Q: The target is a dodecin domain-containing protein from Halobacteria, and the binder is an antibody Fv. What are the starting sequences?

Target: MTVVKIIKVLGTSGESFDHAAQEAVHEASQTVEDIHGIEVEDQTATVEDGEIVEYKSTVEVAFPVKHGEE

Starting antibody, heavy chain (HC) then light chain (LC), each numbered straight through from its first residue: VH: EVQLLESGGGLVQPGGSLRLSCAASGFIDNILEEGWVRQAPGKGLEWVSSIDVFSGETYYADSVKGRFTISRDNSKNTLYLQMNSLRAEDTAVYYCAKLSLDGGSLLLDYWGQGTLVTVSS VL: DIQMTQSPSSLSASVGDRVTITCRASQYIDSVLNWYQQKPGKAPKLLIYSASTLESGVPSRFSGSGSGTDFTLTISSLQPEDFATYYCQQALSSPWTFGQGTKVEIK

The predicted pose of the binder on its target:
Amino acid sequence: MTVVKIIKVLGTSGESFDHAAQEAVHEASQTVEDIHGIEVEDQTATVEDGEIVEYKSTVEVAFPVKHGEE
Amino acid sequence: EVQLLESGGGLVQPGGSLRLSCAASGFIDNILEEGWVRQAPGKGLEWVSSIDVFSGETYYADSVKGRFTISRDNSKNTLYLQMNSLRAEDTAVYYCAKLSLDGGSLLLDYWGQGTLVTVSS
Amino acid sequence: DIQMTQSPSSLSASVGDRVTITCRASQYIDSVLNWYQQKPGKAPKLLIYSASTLESGVPSRFSGSGSGTDFTLTISSLQPEDFATYYCQQALSSPWTFGQGTKVEIK
């Protein structure tokens, strides 16, 4: 059985919540190998003059932790 | 290679405030979490607060919630701990430390030298 | 939170002795367990990560073993520079939790 580590990752986008979630995964993947999936925890947006100007998605990312044996 | 340097400690009366800083001498690309660990005189290591690198979410030990605030300034590569309403039991050496992910392993391999905070009347 | 319990709290030993320190986690942590050495006035120094992997530059007289909840740090032949306090620490979840420490003193 593989133990997994969970981290929270914030992504932002000028386009959409989906794109913000994708940015979060891309950012985490720079450091974390073997991301198996995400869970969207929160989505917020900044509104100015009746328009959404920034989308934010906070996702939980799960990845396996390796054993120390080698 | 990369060094962490704490500053801002000192002597303060109960109820007072201090702001600790931890400046990093360079960029580290595999950090998941940054935080503060303290050690009271003659005692062991105690986690105080940390911040997730990827989300900016902050966490606090129950003993400091509502009094301490952790933050980062990415442009200065510096971690902060704002300590308000200080108590005698907050007297300790405060270390900054970073949790790295290296080859799939999780380790606290970056530590500062510590800065002493003394809270006494 | 995951509690870490070290044993013993202190021990006295002579140069050349074999020293064994144990650490127990309150929950299953696989092998996500680190060991640190701390000398007075200094920050903790990483010795072993992932239960058994030596950090670069750490002498081979240090070794670690264990998985799940029970872990051991062994110093096979104690040297003068090894008189220090040793901590275990779980790295699986926040908050980072440490054992209470084991002080190794000159007999």

A: Nothing here has been measured in a lab: the structures are modelled, and each effect is called from how favourably a structure prediction model rates the interface.

Q: The first mutant carries two replacements: HC phenylalanine 54 to methionine, in CDR-H2, and LC aspartate 30 to serine, in CDR-L1. How does it fare?

A: It is a predicted loss, so neither replacement is kept. In the starting design, HC Phe54 packs against the target's Ile7, Val9, Glu27, Ala28 and Thr31, and its backbone hydrogen-bonds with the backbone of Leu10. LC Asp30 touches the target's Val3 and hydrogen-bonds to His67. The mutant's modelled pose is too uncertain to read contacts from, so the loss can't be assigned to either replacement. Serine does give up aspartate's negative charge near that histidine, which may matter.

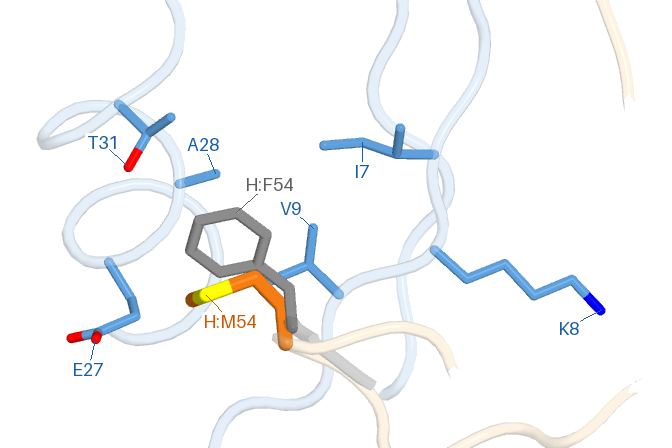
HC phenylalanine 54 to methionine, laid onto the earlier design's pose, with the old side chain gray, the new one orange, and target residues including Ile7, Val9, Ala28 and Thr31 blue. In every panel, a dashed line is a polar contact in that particular model; the text counts only contacts that most of the models share.

Q: What about HC glycine 104 to isoleucine, in CDR-H3?

A: A predicted loss again, and glycine stays. HC Gly104 has no side chain to offer; its contribution is a backbone-to-backbone hydrogen bond with the target's Lys66. No reliable pose comes out for the mutant, so the fate of that bond is unknown. One plausible reason is size: isoleucine puts bulk where there was none.

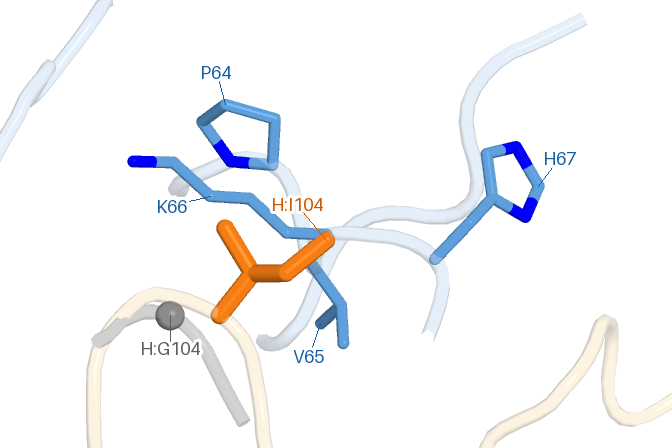
HC glycine 104 to isoleucine, laid onto the earlier design's pose, with the target's Pro64, Val65, Lys66 and His67.

Q: Next come HC phenylalanine 54 to histidine and LC threonine 53 to isoleucine, the latter in CDR-L2. What happens?

A: The prediction is essentially unchanged, and the best design so far remains the starting one. Histidine is still aromatic but more polar than phenylalanine, in a spot lined partly by the target's Ile7 and Val9. Isoleucine can't supply the side-chain hydrogen bond that LC Thr53 makes to the backbone of the target's Gly68. Without a dependable pose, it remains open whether these changes offset each other or simply matter little.

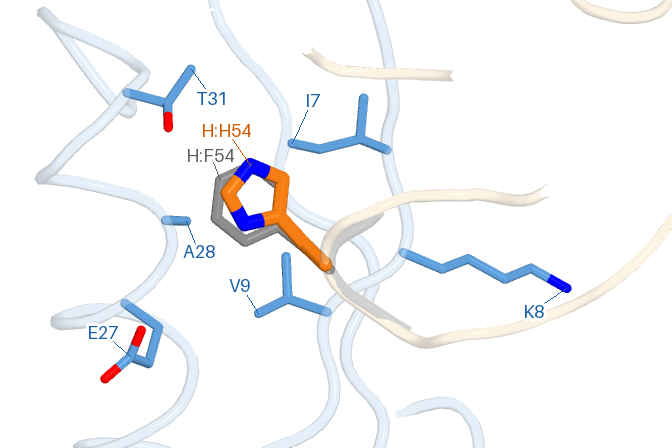
HC phenylalanine 54 to histidine, with the target's Ile7, Val9, Glu27, Ala28 and Thr31.

Q: And LC serine 52 to tyrosine, also in CDR-L2?

A: This one is a predicted gain, and Tyr52 is carried forward. LC Ser52 only grazes the target's Gly68 and Glu69, near the end of its chain. Tyrosine packs on Gly68, Glu69 and Glu70. Nearby, LC Asp30 now also packs on His67, and the side chain of LC Ser31 hydrogen-bonds to the backbone of Gly68. The likely reason is size: a large aromatic side chain covers a stretch that serine is too small to fill.

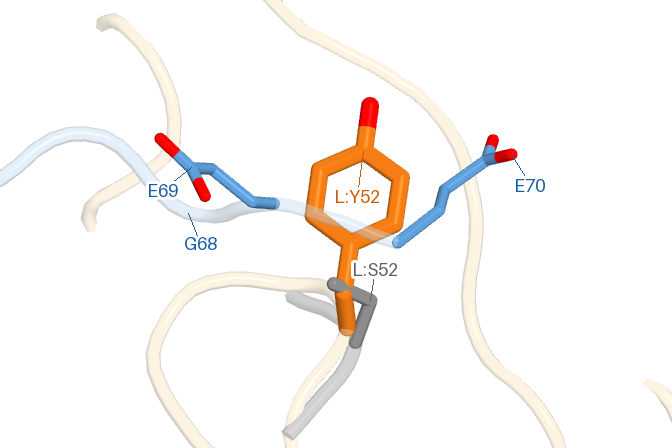
LC serine 52 to tyrosine, with the target's Gly68, Glu69 and Glu70.

Q: HC phenylalanine 54 to methionine returns, this time alone and on the design with LC Tyr52. Does it behave differently?

A: Yes, it is now a predicted gain, and Met54 joins the best design so far. Just before the change, HC Phe54 packs on the target's Val9, Glu27, Ala28 and Thr31. Methionine keeps Val9, Ala28 and Thr31, gives up Glu27 and reaches Ile7, with the backbone bond to Leu10 intact. A slim, flexible, nonpolar side chain probably suits this mostly nonpolar patch. The earlier loss may therefore reflect LC Asp30 to serine, the different background, or both; the trials don't separate them.

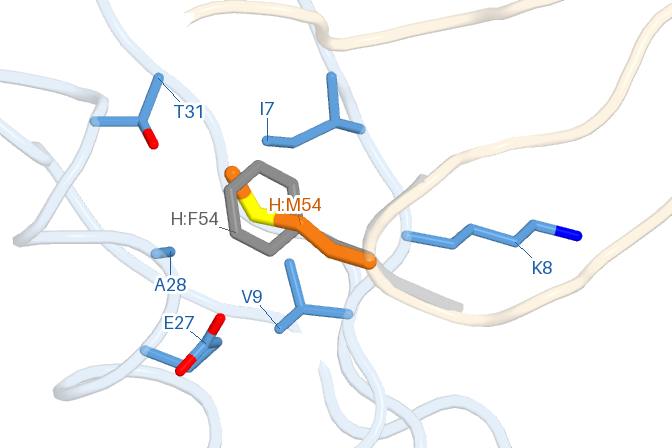
HC phenylalanine 54 to methionine, with the target's Ile7, Val9, Glu27, Ala28 and Thr31.

Q: What does HC aspartate 52 to glutamate do, in the same CDR-H2 loop?

A: Another predicted gain, so Glu52 is kept. HC Asp52 sits close to the target's Lys8 but makes little of it. Glutamate's side chain forms a hydrogen bond to the Lys8 backbone. The two residues carry the same charge, so the extra length of glutamate is the likely difference.

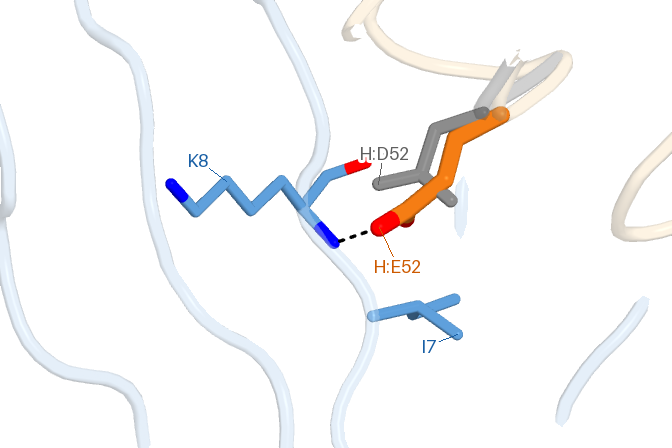
HC aspartate 52 to glutamate, with the target's Ile7 and Lys8.

Q: Now a pair: HC glycine 103 to aspartate, in CDR-H3, and LC aspartate 30 to tyrosine, in CDR-L1. What is the result?

A: A large predicted loss, and both are dropped. Taken alone, HC Asp103 looks promising: it forms a salt bridge with the target's Lys66, and its backbone hydrogen-bonds to the same residue. On the other chain, LC Tyr30 packs on Met1 and Val3 but loses aspartate's hydrogen bond to His67. LC Tyr28 also loses its packing on Met1 and Val3, and LC Ser31 its bond to the Gly68 backbone. The larger tyrosine may be crowding its neighbours, though the pair can't be untangled. A new salt bridge, at any rate, doesn't rescue the mutant.

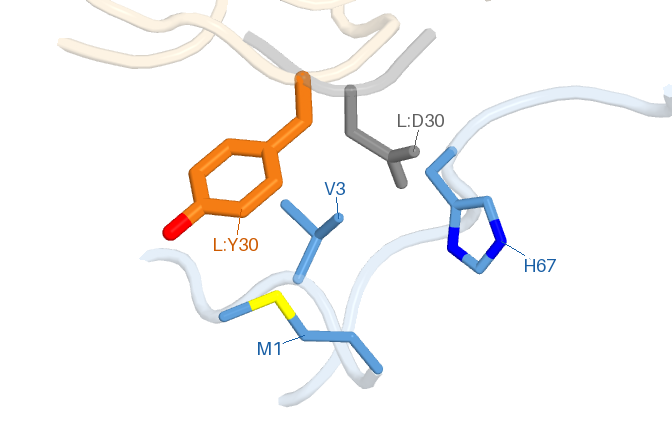
LC aspartate 30 to tyrosine, with the target's Met1, Val3 and His67.

Q: Another pair: HC leucine 101 to tryptophan, in CDR-H3, and LC alanine 91 to aspartate, in CDR-L3?

A: Together they bring a predicted gain, and both go forward. HC Leu101 packs on the target's Val32 and Phe63. Tryptophan holds those two, adds Val65 and hydrogen-bonds to Glu33. LC Ala91 hardly meets the target's Lys5, whereas Asp91 makes a hydrogen bond to it through its own backbone. HC Leu106 loses its packing on Val65. Tryptophan's broad aromatic surface fits this nonpolar area, but how much each replacement contributes is unknown.

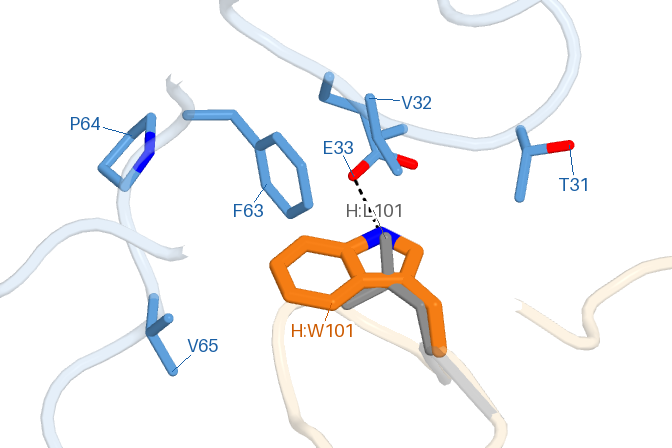
HC leucine 101 to tryptophan, with the target's Val32, Glu33, Phe63 and Val65.

Q: Back in CDR-H2, what if HC methionine 54 becomes asparagine?

A: That is a predicted loss, and Met54 stays. Asparagine preserves the backbone bond with the target's Leu10, but of methionine's packing only the contact with Val9 survives; Ile7, Ala28 and Thr31 are lost. A short, polar side chain is probably a poor match for this patch.

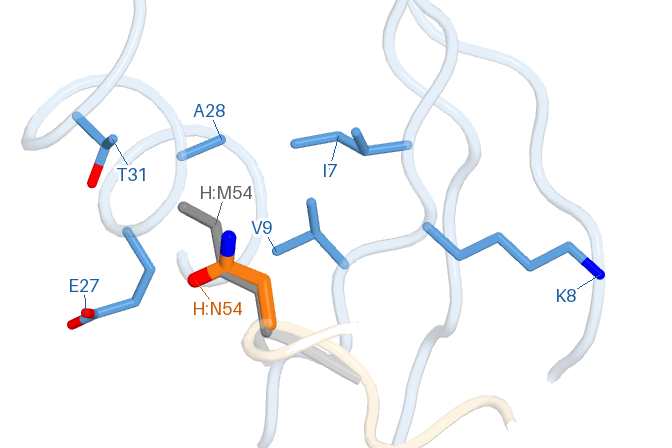
HC methionine 54 to asparagine, with the target's Ile7, Val9, Ala28 and Thr31.

Q: And HC methionine 54 to leucine, combined with HC glycine 104 to serine?

A: Also a predicted loss; neither is adopted. Leucine is nonpolar like methionine, yet it too packs only on the target's Val9. HC Ser104 keeps the backbone bond with Lys66. Elsewhere, HC Leu106 regains Val65 and LC Tyr52 bonds to the Gly68 backbone, while LC Tyr28 and LC Ser31 lose their bonds to the backbones of Met1 and Gly68. Leucine's shorter reach may be part of the reason, but serine was changed alongside it.

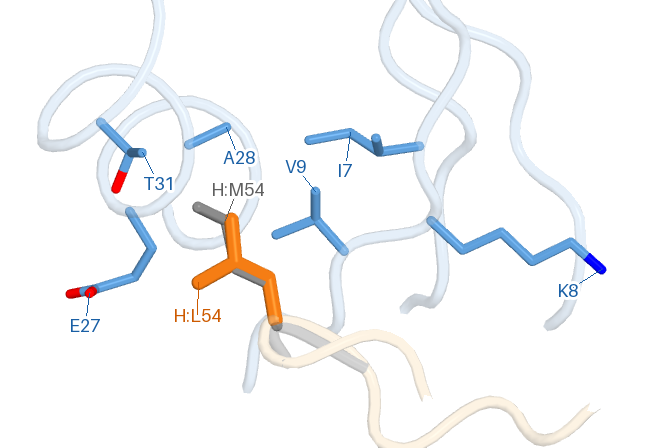
HC methionine 54 to leucine, with the target's Ile7, Val9, Ala28 and Thr31.

Q: What about LC valine 32 to tyrosine, in CDR-L1?

A: The predicted loss is large, so valine remains. On contacts at the site alone, this is surprising. LC Val32 packs only on the target's Val65; Tyr32 packs on Val3, Val65 and Lys66 and hydrogen-bonds to the backbones of Val65 and Lys66. But LC Tyr28 loses its bond to the Met1 backbone, and LC Asp91 its backbone bond to Lys5. Perhaps the bulkier ring disturbs its neighbours, though the contacts don't fully account for so large a drop.

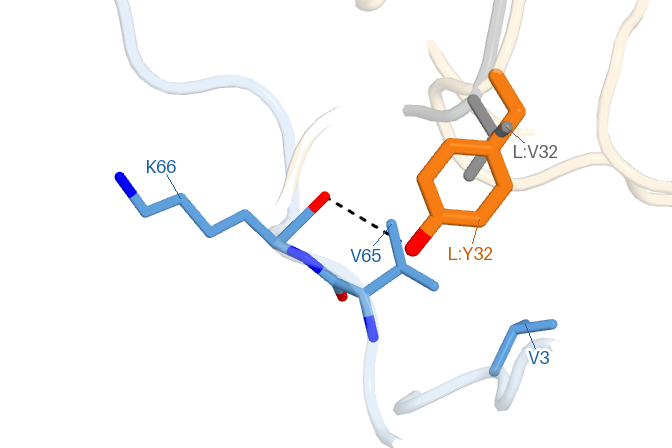
LC valine 32 to tyrosine, with the target's Val3, Val65 and Lys66.

Q: Two neighbours in CDR-H3 change next: HC glycine 103 to proline and HC glycine 104 to glutamate. What then?

A: A predicted loss, and both glycines stay. HC Glu104 retains the backbone bond with the target's Lys66 and also packs on that oppositely charged residue. HC Pro103 merely skims Glu33, and HC Leu106 regains Val65. Nothing in these contacts explains the loss. Replacing two small, flexible glycines may strain the loop, but that is only a guess.

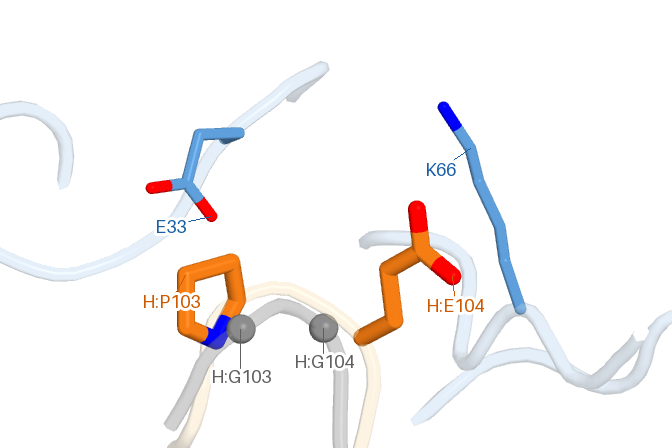
HC glycine 103 to proline and HC glycine 104 to glutamate, with the target's Glu33 and Lys66.

Q: HC leucine 99 to tryptophan, at the start of the same loop?

A: Here the predicted loss is large, and Leu99 is retained. Leucine has only a marginal contact with the target's Lys5, and tryptophan has no steady contact at all. The effects appear elsewhere: HC Met54 loses Ile7, HC Leu106 loses Lys5, and LC Tyr28 loses its bond to the Met1 backbone. Some new contacts form, including HC Trp101 with Thr31, without making up for this. The much larger side chain probably disturbs its surroundings.

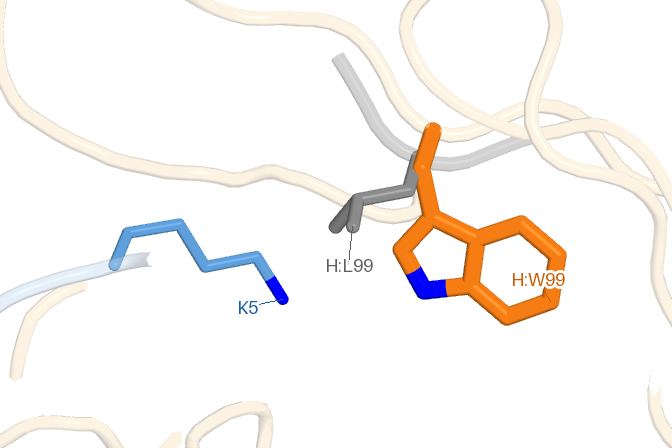
HC leucine 99 to tryptophan, with the target's Lys5.

Q: And HC leucine 106 to glycine with LC leucine 92 to valine, in CDR-H3 and CDR-L3?

A: Another large predicted loss, and both leucines stay. HC Leu106 packs on the target's Lys5; glycine, lacking a side chain, makes no steady contact. LC Val92 still packs on Val3 but loses the backbone bond to Lys5. HC Trp101 loses its bond to Glu33, and LC Tyr52 its packing on Glu69 and Glu70. A new salt bridge from HC Glu33 to Lys5 doesn't compensate. Lost nonpolar bulk is a reasonable suspect, but the two replacements can't be judged separately.

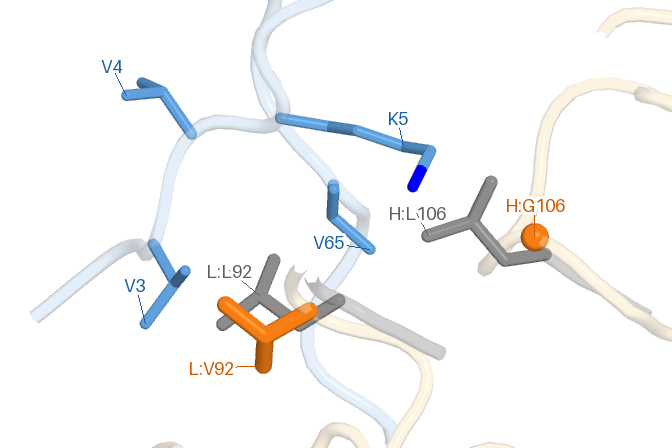
HC leucine 106 to glycine and LC leucine 92 to valine, with the target's Val3, Lys5 and Val65.

Q: Finally, HC methionine 54 to proline?

A: This is a large predicted loss, and methionine holds its place. Proline keeps the backbone bond with the target's Leu10 but packs only on Val9, and LC Tyr28 loses its bond to the Met1 backbone. Proline's small, rigid side chain likely can't cover what methionine does.

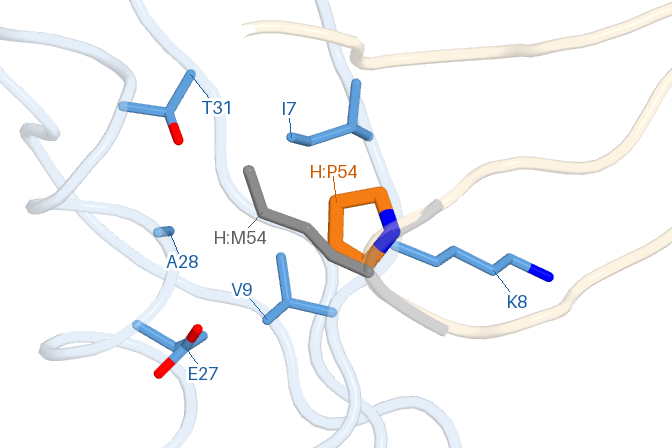
HC methionine 54 to proline, with the target's Ile7, Val9, Ala28 and Thr31.

Q: Which design ends up best?

A: The one reached with HC Trp101 and LC Asp91. It also carries HC Glu52, HC Met54 and LC Tyr52, and it is a large predicted gain over the start.

Final antibody, HC then LC: VH: EVQLLESGGGLVQPGGSLRLSCAASGFIDNILEEGWVRQAPGKGLEWVSSIEVMSGETYYADSVKGRFTISRDNSKNTLYLQMNSLRAEDTAVYYCAKLSWDGGSLLLDYWGQGTLVTVSS VL: DIQMTQSPSSLSASVGDRVTITCRASQYIDSVLNWYQQKPGKAPKLLIYSAYTLESGVPSRFSGSGSGTDFTLTISSLQPEDFATYYCQQDLSSPWTFGQGTKVEIK

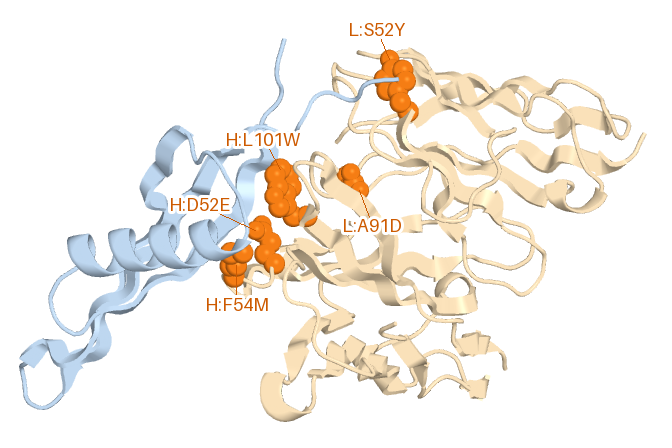
The whole final complex, target pale blue and binder pale orange, with the side chains that differ from the start as orange spheres.

Q: So what does this target want from a binder?

A: The predictions favor a long, flexible, nonpolar side chain at HC 54, set against the target's Ile7, Val9, Ala28 and Thr31. Methionine does best there; asparagine and proline lose, as does leucine, though it was tested alongside another change. Keeping the backbone bond to Leu10 isn't enough by itself.

Around Lys8, acidic side chains suit: glutamate at HC 52 reaches its backbone, and HC Glu57, never varied, forms a salt bridge with it. At LC 52, a large aromatic covers Gly68 to Glu70. Tryptophan at HC 101 suits the patch of Val32, Phe63 and Val65, with the caveat that it arrived together with LC Asp91.

Other positions are best left alone. Leucine at HC 99 and valine at LC 32 don't tolerate larger aromatics. Glycine at HC 104 loses with isoleucine, and with serine or glutamate when a second change is present. HC Gly103 and LC Asp30 were changed only in pairs, always at a loss, so keeping them is the cautious choice. The same goes for HC Leu106 and LC Leu92, which were replaced together.

Above all, avoid judging a replacement by its new contacts alone. Several mutants gain a salt bridge or hydrogen bonds and still lose overall, often as contacts elsewhere fall away.